Substitutions in a helical minibinder directed at RecR

Target, recombination protein RecR from a Deltaproteobacteria bacterium: MDYFPAPLKRLIKELSRLPGVGSKSATRMALYILNSRRELADSLAKSLVEVKDQIKFCSVCFNFTDTDPCAVCNDAGRSGNIICVVEGPGDQLAIEETGVFKGKYHVLHGVLSPLDGIGPENLKIAALLNRCNSQEIEEVVLAINPTAQGEATSSYLADILLRKNIKVTRIALGVPVGGDLKYMDYMTLRHSFSSRTPVQQ

Starting design, a 73-residue minibinder: QEDEEEYEFQKSDTRFGRAFYPMFLEYKERPRKRLRDEGLEDDEEAQEELDRRLEEDYEIFRRFVEKLEREIQ

Modelled complex:
């Protein structure tokens, strides 16, 4: 490393800061960029800046978007009477990639955390309730990560929404396919066991 | 002592009290595991200090739950 020119060392260092990128991978990527056409470097630099400059949160669902309202919120082909509530934008993407949900989303941007000072006012809960009041929402699907904080947040939301006569459902909690019970979150495993279902037939 | 704290959460007898109990249980376990990993599980002074801190945090947790219950009323 001490033999590399300073600009190359700086690029390697910055790439190494990304999750899952070690010194060897960062060096390989930096040398590839150095030896490629200038257009590759220019496009990469431009894209990095554009992501930081152009992405904002949708004013309706609070997912990240370059247009407002986002494409999902503007999609007339989606059911307008069902909302899937997620903890963060990455969770929405994960559900959308399965192709199983054809309604609209709402991103909370976190979970209730009393000891971190995160109450309902620090999450996009008021906006969710306003959507439910101003639209004919028939069902809210709770798809919040099944941690202890996520379960508590789901229970809080369910109580409020049920009082508004909105159907509230939750994605099934279970042991991951191919997963090991001993590595599961304590509260997720506890909930999975408590919610066990009969074997049919 | 832990059984008494667990019983008090259940005795709050509210939907939010029961909903938030697992969060506090997980929160309590982390520092106790740290003491065990450091070999201090039998250190009476360390255990008493941890118990005092957890009692303070329980009050924060309890007040938070009570505030939520009032806001929904």
């Amino acid at each position: 490393m001490d033999y590399f020119p300073a600009p190359l060392k700086r690029l390697i260092k910055e790439l190494s800061r990304l999750p899952g990128v070690g010194s060897k991978s960062a060096t390989r990527m930096a040398l590839y960029i150095l030896n490629s056409r200038r257009e590759l470097a220019d496009s990469l630099a431009k894209s990095l800046v554009e992501v930081k400059d152009q992405i904002k949160f949708c004013s309706v669902c609070f997912n990240f978007t370059d247009t407002d309202p986002c494409a999902v919120c503007n999609d007339a082909g989606r059911s307008g009477n069902i909302i899937c509530v997620v903890e963060g934008p990455g969770d929405q993407l994960a559900i959308e990639e399965t192709g199983v949900f054809k309604g609209k989303y709402h991103v909370l941007h976190g979970v209730l955390s009393p000891l971190d000072g995160i109450g309902p006012e620090n999450l996009k809960i008021a906006a969710l309730l306003n959507r439910c009041n101003s639209q004919e929402i028939e069902e809210v699907v709770l798809a919040i990560n099944p941690t202890a904080q996520g379960e508590a947040t789901s229970s809080y939301l369910a109580d409020i929404l049920l009082r508004k006569n909105i159907k509230v459902t939750r994605i099934a909690l279970g042991v991951p396919v191919g997963g090991d019970l001993k590595y599961m979150d304590y509260m997720t495993l506890r909930h999975s066991f408590s919610s066990r279902t009969p074997v049919q037939q | 002592q832990e059984d008494e704290e667990e019983y008090e959460f259940q005795k709050s007898d509210t939907r939010f009290g029961r909903a938030f109990y697992p969060m506090f249980l997980e929160y309590k376990e982390r520092p106790r595991k740290r003491l065990r990993d450091e070999g201090l599980e039998d250190d009476e002074e360390a255990q008493e200090e941890l118990d005092r801190r957890l009692e303070e945090d329980y009050e924060i947790f309890r007040r938070f739950v009570e505030k939520l219950e009032r806001e929904i009323q």

The site comprised two stretches of the target. One, from L112 to E121, mixed loop and short helical segments and included the nonpolar P114, L115 and P120. The other was helical and ran from A148 to R163, presenting small alanines, the aromatic Y156 and the charged D159 and R163. Below, residues numbered above 100 belong to the target and all others to the binder.

All structures were computed, and every statement about binding rests on a prediction for the modelled interface, not on a measurement. Each step made one or more substitutions in the reference, meaning the best design up to that point. The first reference was the starting design, which could not be placed on the target with confidence.

In step 1, the R15K variant, set against the reference, was predicted to be an equivalent binder of the target. The substitution exchanged one long, positive side chain for another in helix 2. Neither design had a reliable placement, so there were no contacts to compare, and R15 was retained.

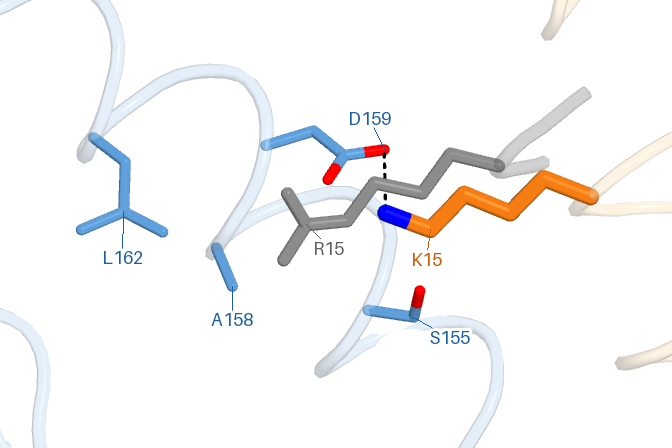
R15K near target S155, A158, D159 and L162, with the old side chain in gray, the new one in orange and target residues in blue. Throughout, dashed lines are the polar contacts of just the one model drawn; the text goes by what most predictions agree on, which may be fewer bonds.

In step 2, the L25K variant's modelled grip on the target was no tighter or looser than before. A hydrophobic residue of helix 2 became a charged one, but the binder's position remained undefined. The substitution was not carried forward.

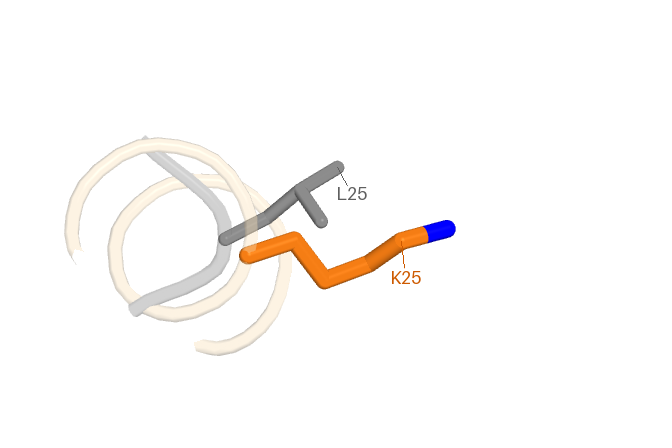
L25K, with the old binder laid onto the new pose and no target residue near enough to be drawn.

In step 3, the computed verdict on K67R was improved binding. The binder now took up a well-defined position, in which R67 of helix 3 formed a salt bridge with target E121. Arginine has the same charge as lysine, but its longer reach and flat guanidinium group may have suited this carboxylate better. The variant became the reference, with helices 2 and 3 facing the target.

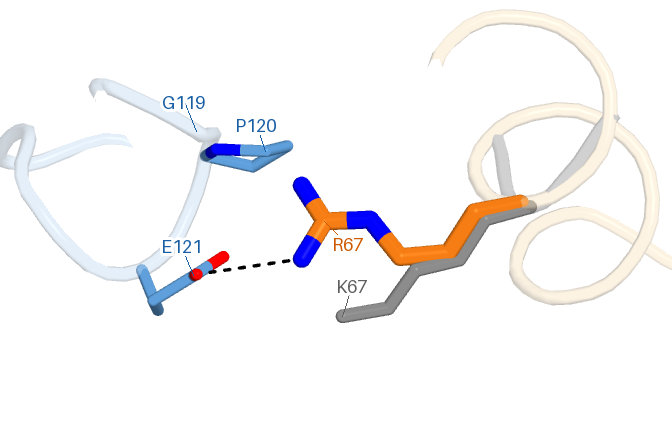
K67R beside target G119, P120 and E121.

In step 4, the L68P variant was predicted to be a much weaker binder than the reference. L68, in helix 3, had rested against target P120 and Y156, bridging the two stretches of the site. With proline, the complex could no longer be modelled reliably. Proline lacks both leucine's reach and the amide hydrogen needed within a helix, so lost packing and a distorted backbone could each have contributed. The variant was discarded.

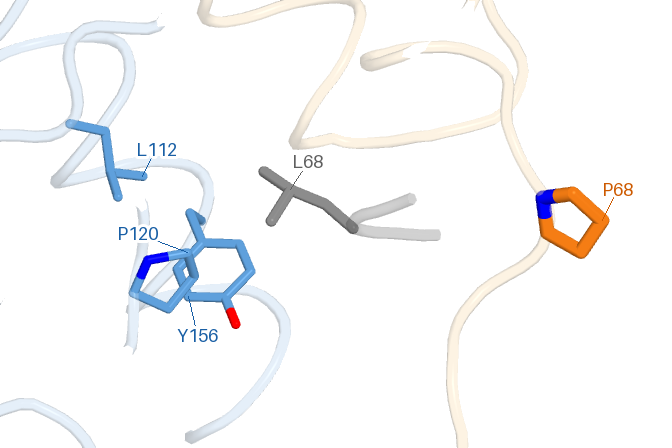
L68P with target L112, P120 and Y156, the variant laid onto the earlier design's pose.

Step 5 combined M23Y and F64L, and the predicted grip on the target was far looser than before. In the reference, M23 of helix 2 lay against target P114, A148 and Q149, while F64 of helix 3 covered L112, P114 and G119. The variant had no dependable binding geometry. Leucine may have been too small to replace the aromatic ring, or tyrosine may have fitted poorly among its existing neighbours, but the step could not separate these possibilities. Neither substitution was kept.

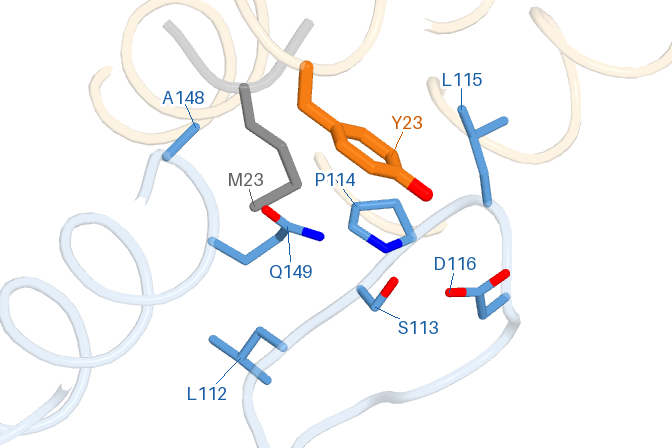
M23Y among target residues including L112, S113, P114, A148 and Q149.

In step 6, the modelled verdict on A19W with M23S was reduced binding. A19, in helix 2, had only grazed target A152 and S155, and M23 had supplied nonpolar contact around P114 and A148. The variant lost its defined placement. Tryptophan may have crowded a close approach between helices, and serine may have left a gap, although neither was tested alone. The reference stood.

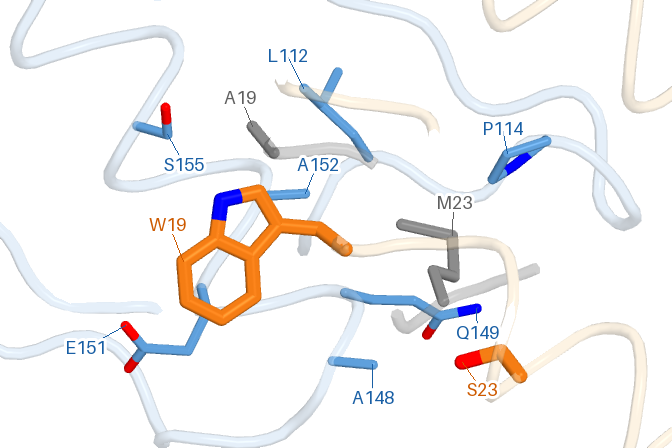
M23S and A19W with target residues including P114, A148, Q149, A152 and S155.

In step 7, the variant carrying I60R and R67E was a weaker predicted binder than the reference. I60, in helix 3, had been in contact with target P114 and L115, and R67 had paired with E121. No trustworthy arrangement was found after the change. One substitution brought a charge to a nonpolar patch and the other put an acid where it would face an acid, so either could explain the decline. Both were dropped.

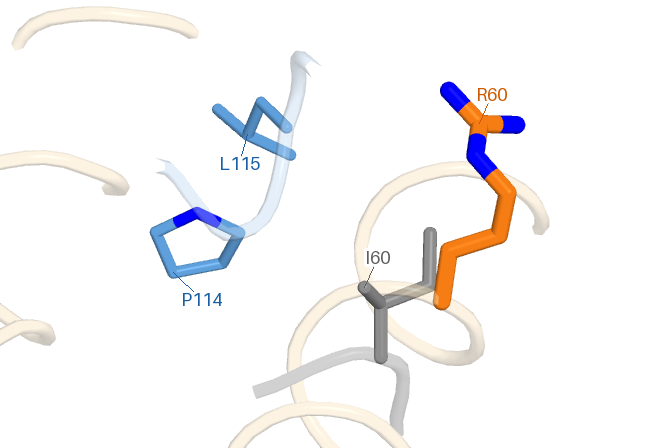
I60R next to target P114 and L115.

In step 8, the I72L variant's computed grip was about as tight as before. Near the end of helix 3, I72 had touched target Y156, I160 and R163. L72 kept the contact with I160 and made a hydrogen bond to R163 through its backbone, while elsewhere binder Y27 lost its hydrogen bond to Q149. This edge of the interface appeared to tolerate either aliphatic shape, and I72 was retained.

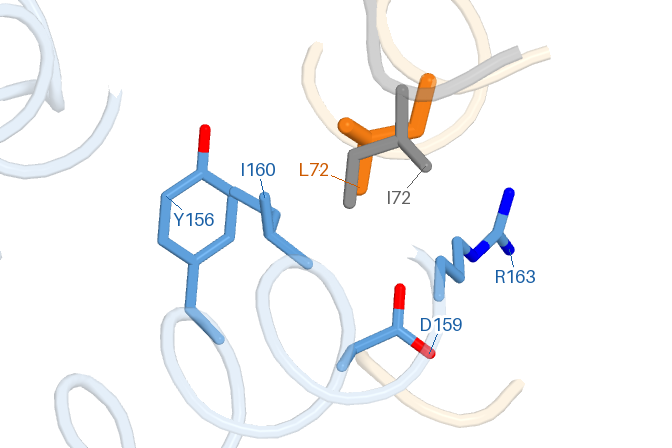
I72L with target Y156, D159, I160 and R163.

In step 9, the predicted verdict on R15S with F61W was essentially unchanged binding. R15 had lain against target D159 and formed a salt bridge with it, but was also close to the like charge of R163. S15 instead hydrogen-bonded to D159 through both side chain and backbone. In helix 3, W61 met P114 and L115 just as F61 had.

Nearby contacts also shifted in that variant. Binder F16 traded its packing against D159 for contact with S155 and a backbone hydrogen bond to D159, while F20 lost touch with L112 and M23 with P114. Gains and losses may have offset one another, and the pair was not adopted.

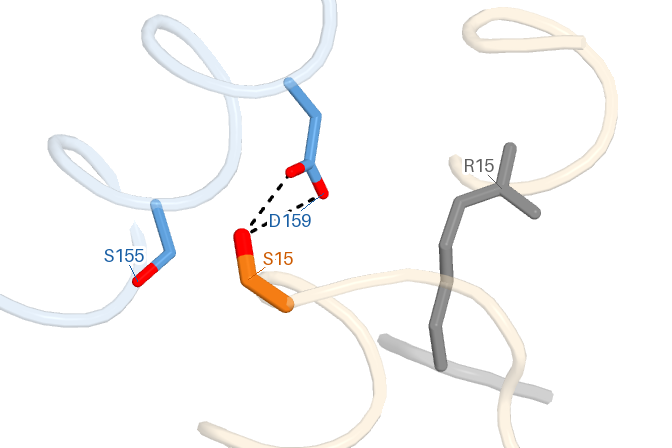
R15S with target S155 and D159, the old binder laid onto the new pose.

In step 10, the F64N variant was predicted to bind more weakly than the reference. The phenylalanine ring had lain over target L112, P114 and G119, and with asparagine the binder's position became uncertain. A small polar amide was probably a poor replacement on this largely nonpolar surface. The result made F64L a plausible contributor to the decline in step 5, without proving it. F64 was kept.

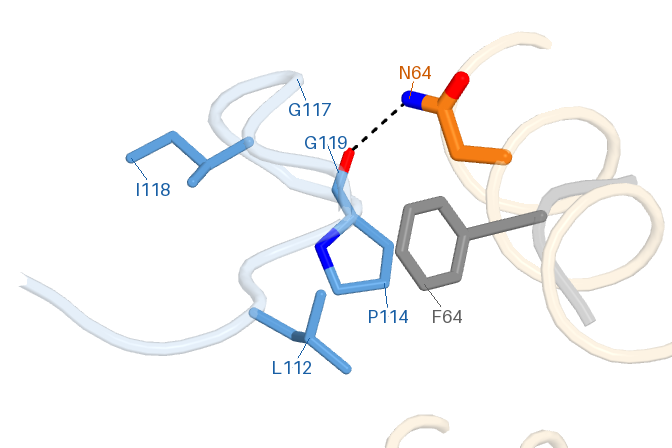
F64N with target L112, P114, G117, I118 and G119.

In step 11, the F16A variant's modelled grip on the target was tighter than before. F16, in helix 2, had pressed against target Y156 and D159. A16 still touched Y156, and its backbone now hydrogen-bonded to D159. Binder R15 gained contact with S155 and its own backbone hydrogen bond to D159, and was no longer close to R163. A19 settled against A152. These changes suggested that the bulky ring had held helix 2 away from the target helix, and that a methyl group allowed a closer fit. The variant became the reference.

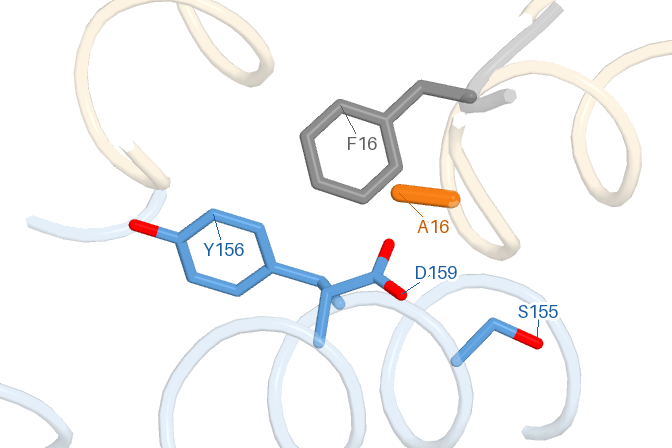
F16A with target S155, Y156 and D159.

In step 12, the computed verdict on M23Y with Y27A was improved binding. Y23 preserved the contacts of methionine with target P114, A148 and Q149, added packing against S113, and hydrogen-bonded to S113 and to the backbone of L112. One helical turn away, Y27 had touched L115 and hydrogen-bonded to Q149, whereas A27 merely brushed L115.

Tyrosine plausibly suited position 23 because its ring could pack while its hydroxyl reached polar groups in the target loop. M23Y had also been present in the much weaker predicted binder of step 5, but there it was accompanied by F64L, and both F16 and Y27 were still in place. Removing Y27 may have made room for the new ring, although neither substitution could be credited alone. Both were carried forward.

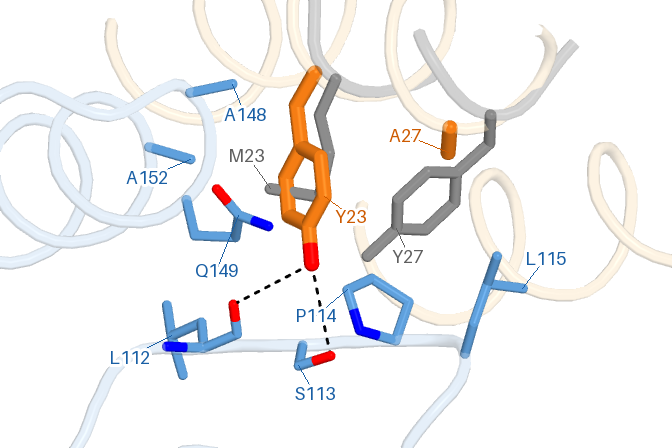
M23Y and Y27A with target residues including L112, S113, P114, L115 and Q149.

In step 13, the variant carrying E6R and E55R was a stronger predicted binder than the reference. Neither position 6, in helix 1, nor position 55, in helix 3, made a persistent contact with the target before or after, so the contacts did not explain the gain. The reversals made an acidic binder less negative, which might have affected its own folding or its long-range electrostatics. The variant became the reference.

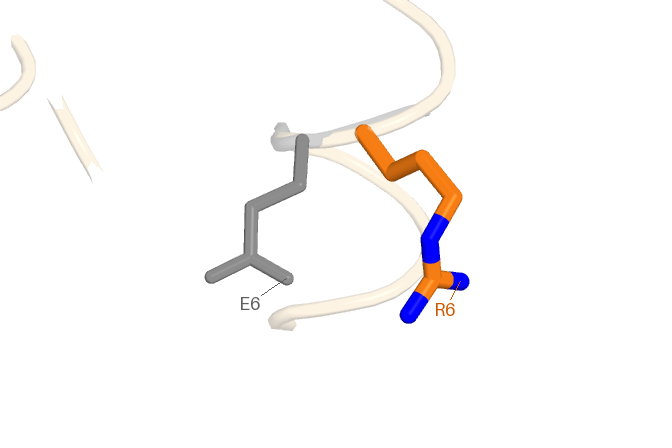
E6R, with no target residue close enough to be drawn.

In step 14, the L68N variant's predicted grip was far looser than before. The contact of leucine with target P120 and Y156 was gone, and the binder could not be positioned with any assurance. Asparagine is close to leucine in size but polar, and disrupts a helix less than proline does. Taken with step 4, this suggested that nonpolar packing at position 68 mattered in itself. The substitution was rejected.

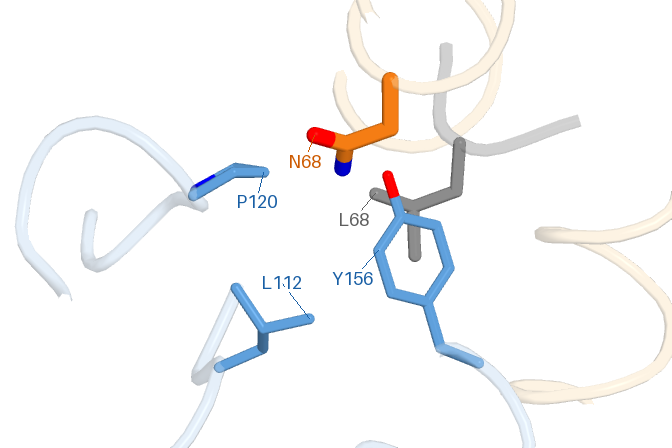
L68N with target L112, P120 and Y156.

In step 15, the modelled verdict on D57V was little or no change in binding. Aspartate and valine at this helix 3 position both touched target L115. Valine might have seemed the more natural partner for leucine, but the contact was perhaps too peripheral for the difference to matter. D57 was retained.

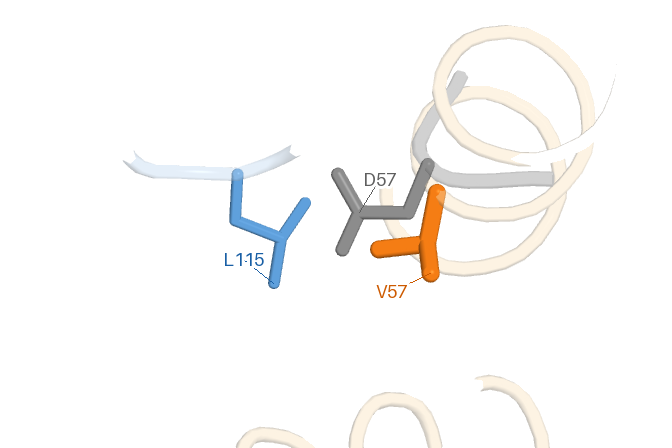
D57V beside target L115.

In step 16, the variant combining I60R and L68N was predicted to be a much weaker binder than the reference. It replaced the nonpolar side chains that had met target P114 and L115 at one end of the helix 3 contact face and P120 and Y156 toward the other, and no reliable complex resulted. L68N alone had already produced a large predicted loss, so the separate effect of I60R remained unknown. The pair was discarded.

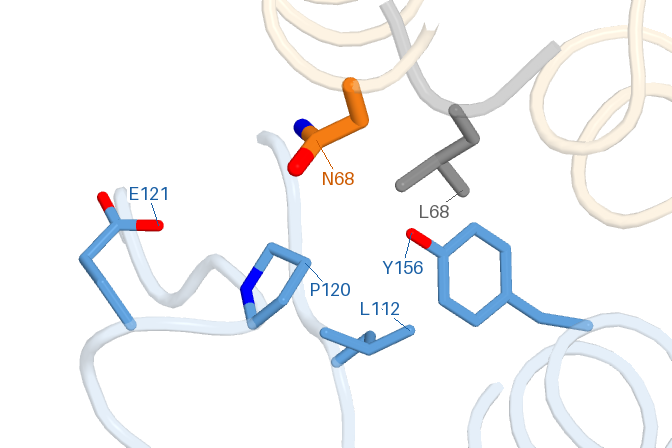
L68N with target L112, P120, E121 and Y156.

The best design overall was that of step 13, which carried E6R, F16A, M23Y, Y27A, E55R and K67R. It had a confidently modelled interface and was predicted to bind far better than the starting design.

Final design: QEDEERYEFQKSDTRAGRAFYPYFLEAKERPRKRLRDEGLEDDEEAQEELDRRLREDYEIFRRFVERLEREIQ

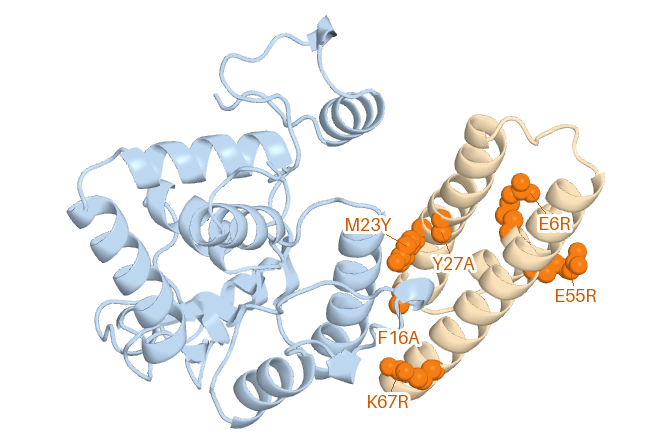
The final complex, with the target in pale blue, the binder in pale orange and the side chains that differ from the start as orange spheres.

Taken together, the predictions favored a nonpolar face on binder helix 3, with I60 and F61 against target P114 and L115, F64 over L112, P114, I118 and G119, and L68 between P120 and Y156. Single substitutions supported the importance of F64 and L68, whereas I60 was only ever changed alongside another residue. At the margin, arginine was preferred to lysine at position 67, opposite E121. E71 hydrogen-bonded to Y156 but was never varied, and position 72 accepted isoleucine or leucine.

On helix 2, the predictions favored small residues facing the target helix: alanine at 16, which accompanied backbone hydrogen bonding to D159, and the original alanine at 19 against A152. R15 paired with D159, and F20 lay against L112, P114 and A152. Tyrosine at 23, together with alanine at 27, offered both packing and hydrogen bonds to the L112 and S113 loop. The paired arginines at 6 and 55 were favored without any steady contact. The predictions argued against asparagine at 64 or 68, proline at 68 and the bulk of phenylalanine at 16. Less certainly, since these changes were made only in pairs, they also disfavored leucine at 64, tryptophan at 19, serine at 23, arginine at 60 and an acid facing E121.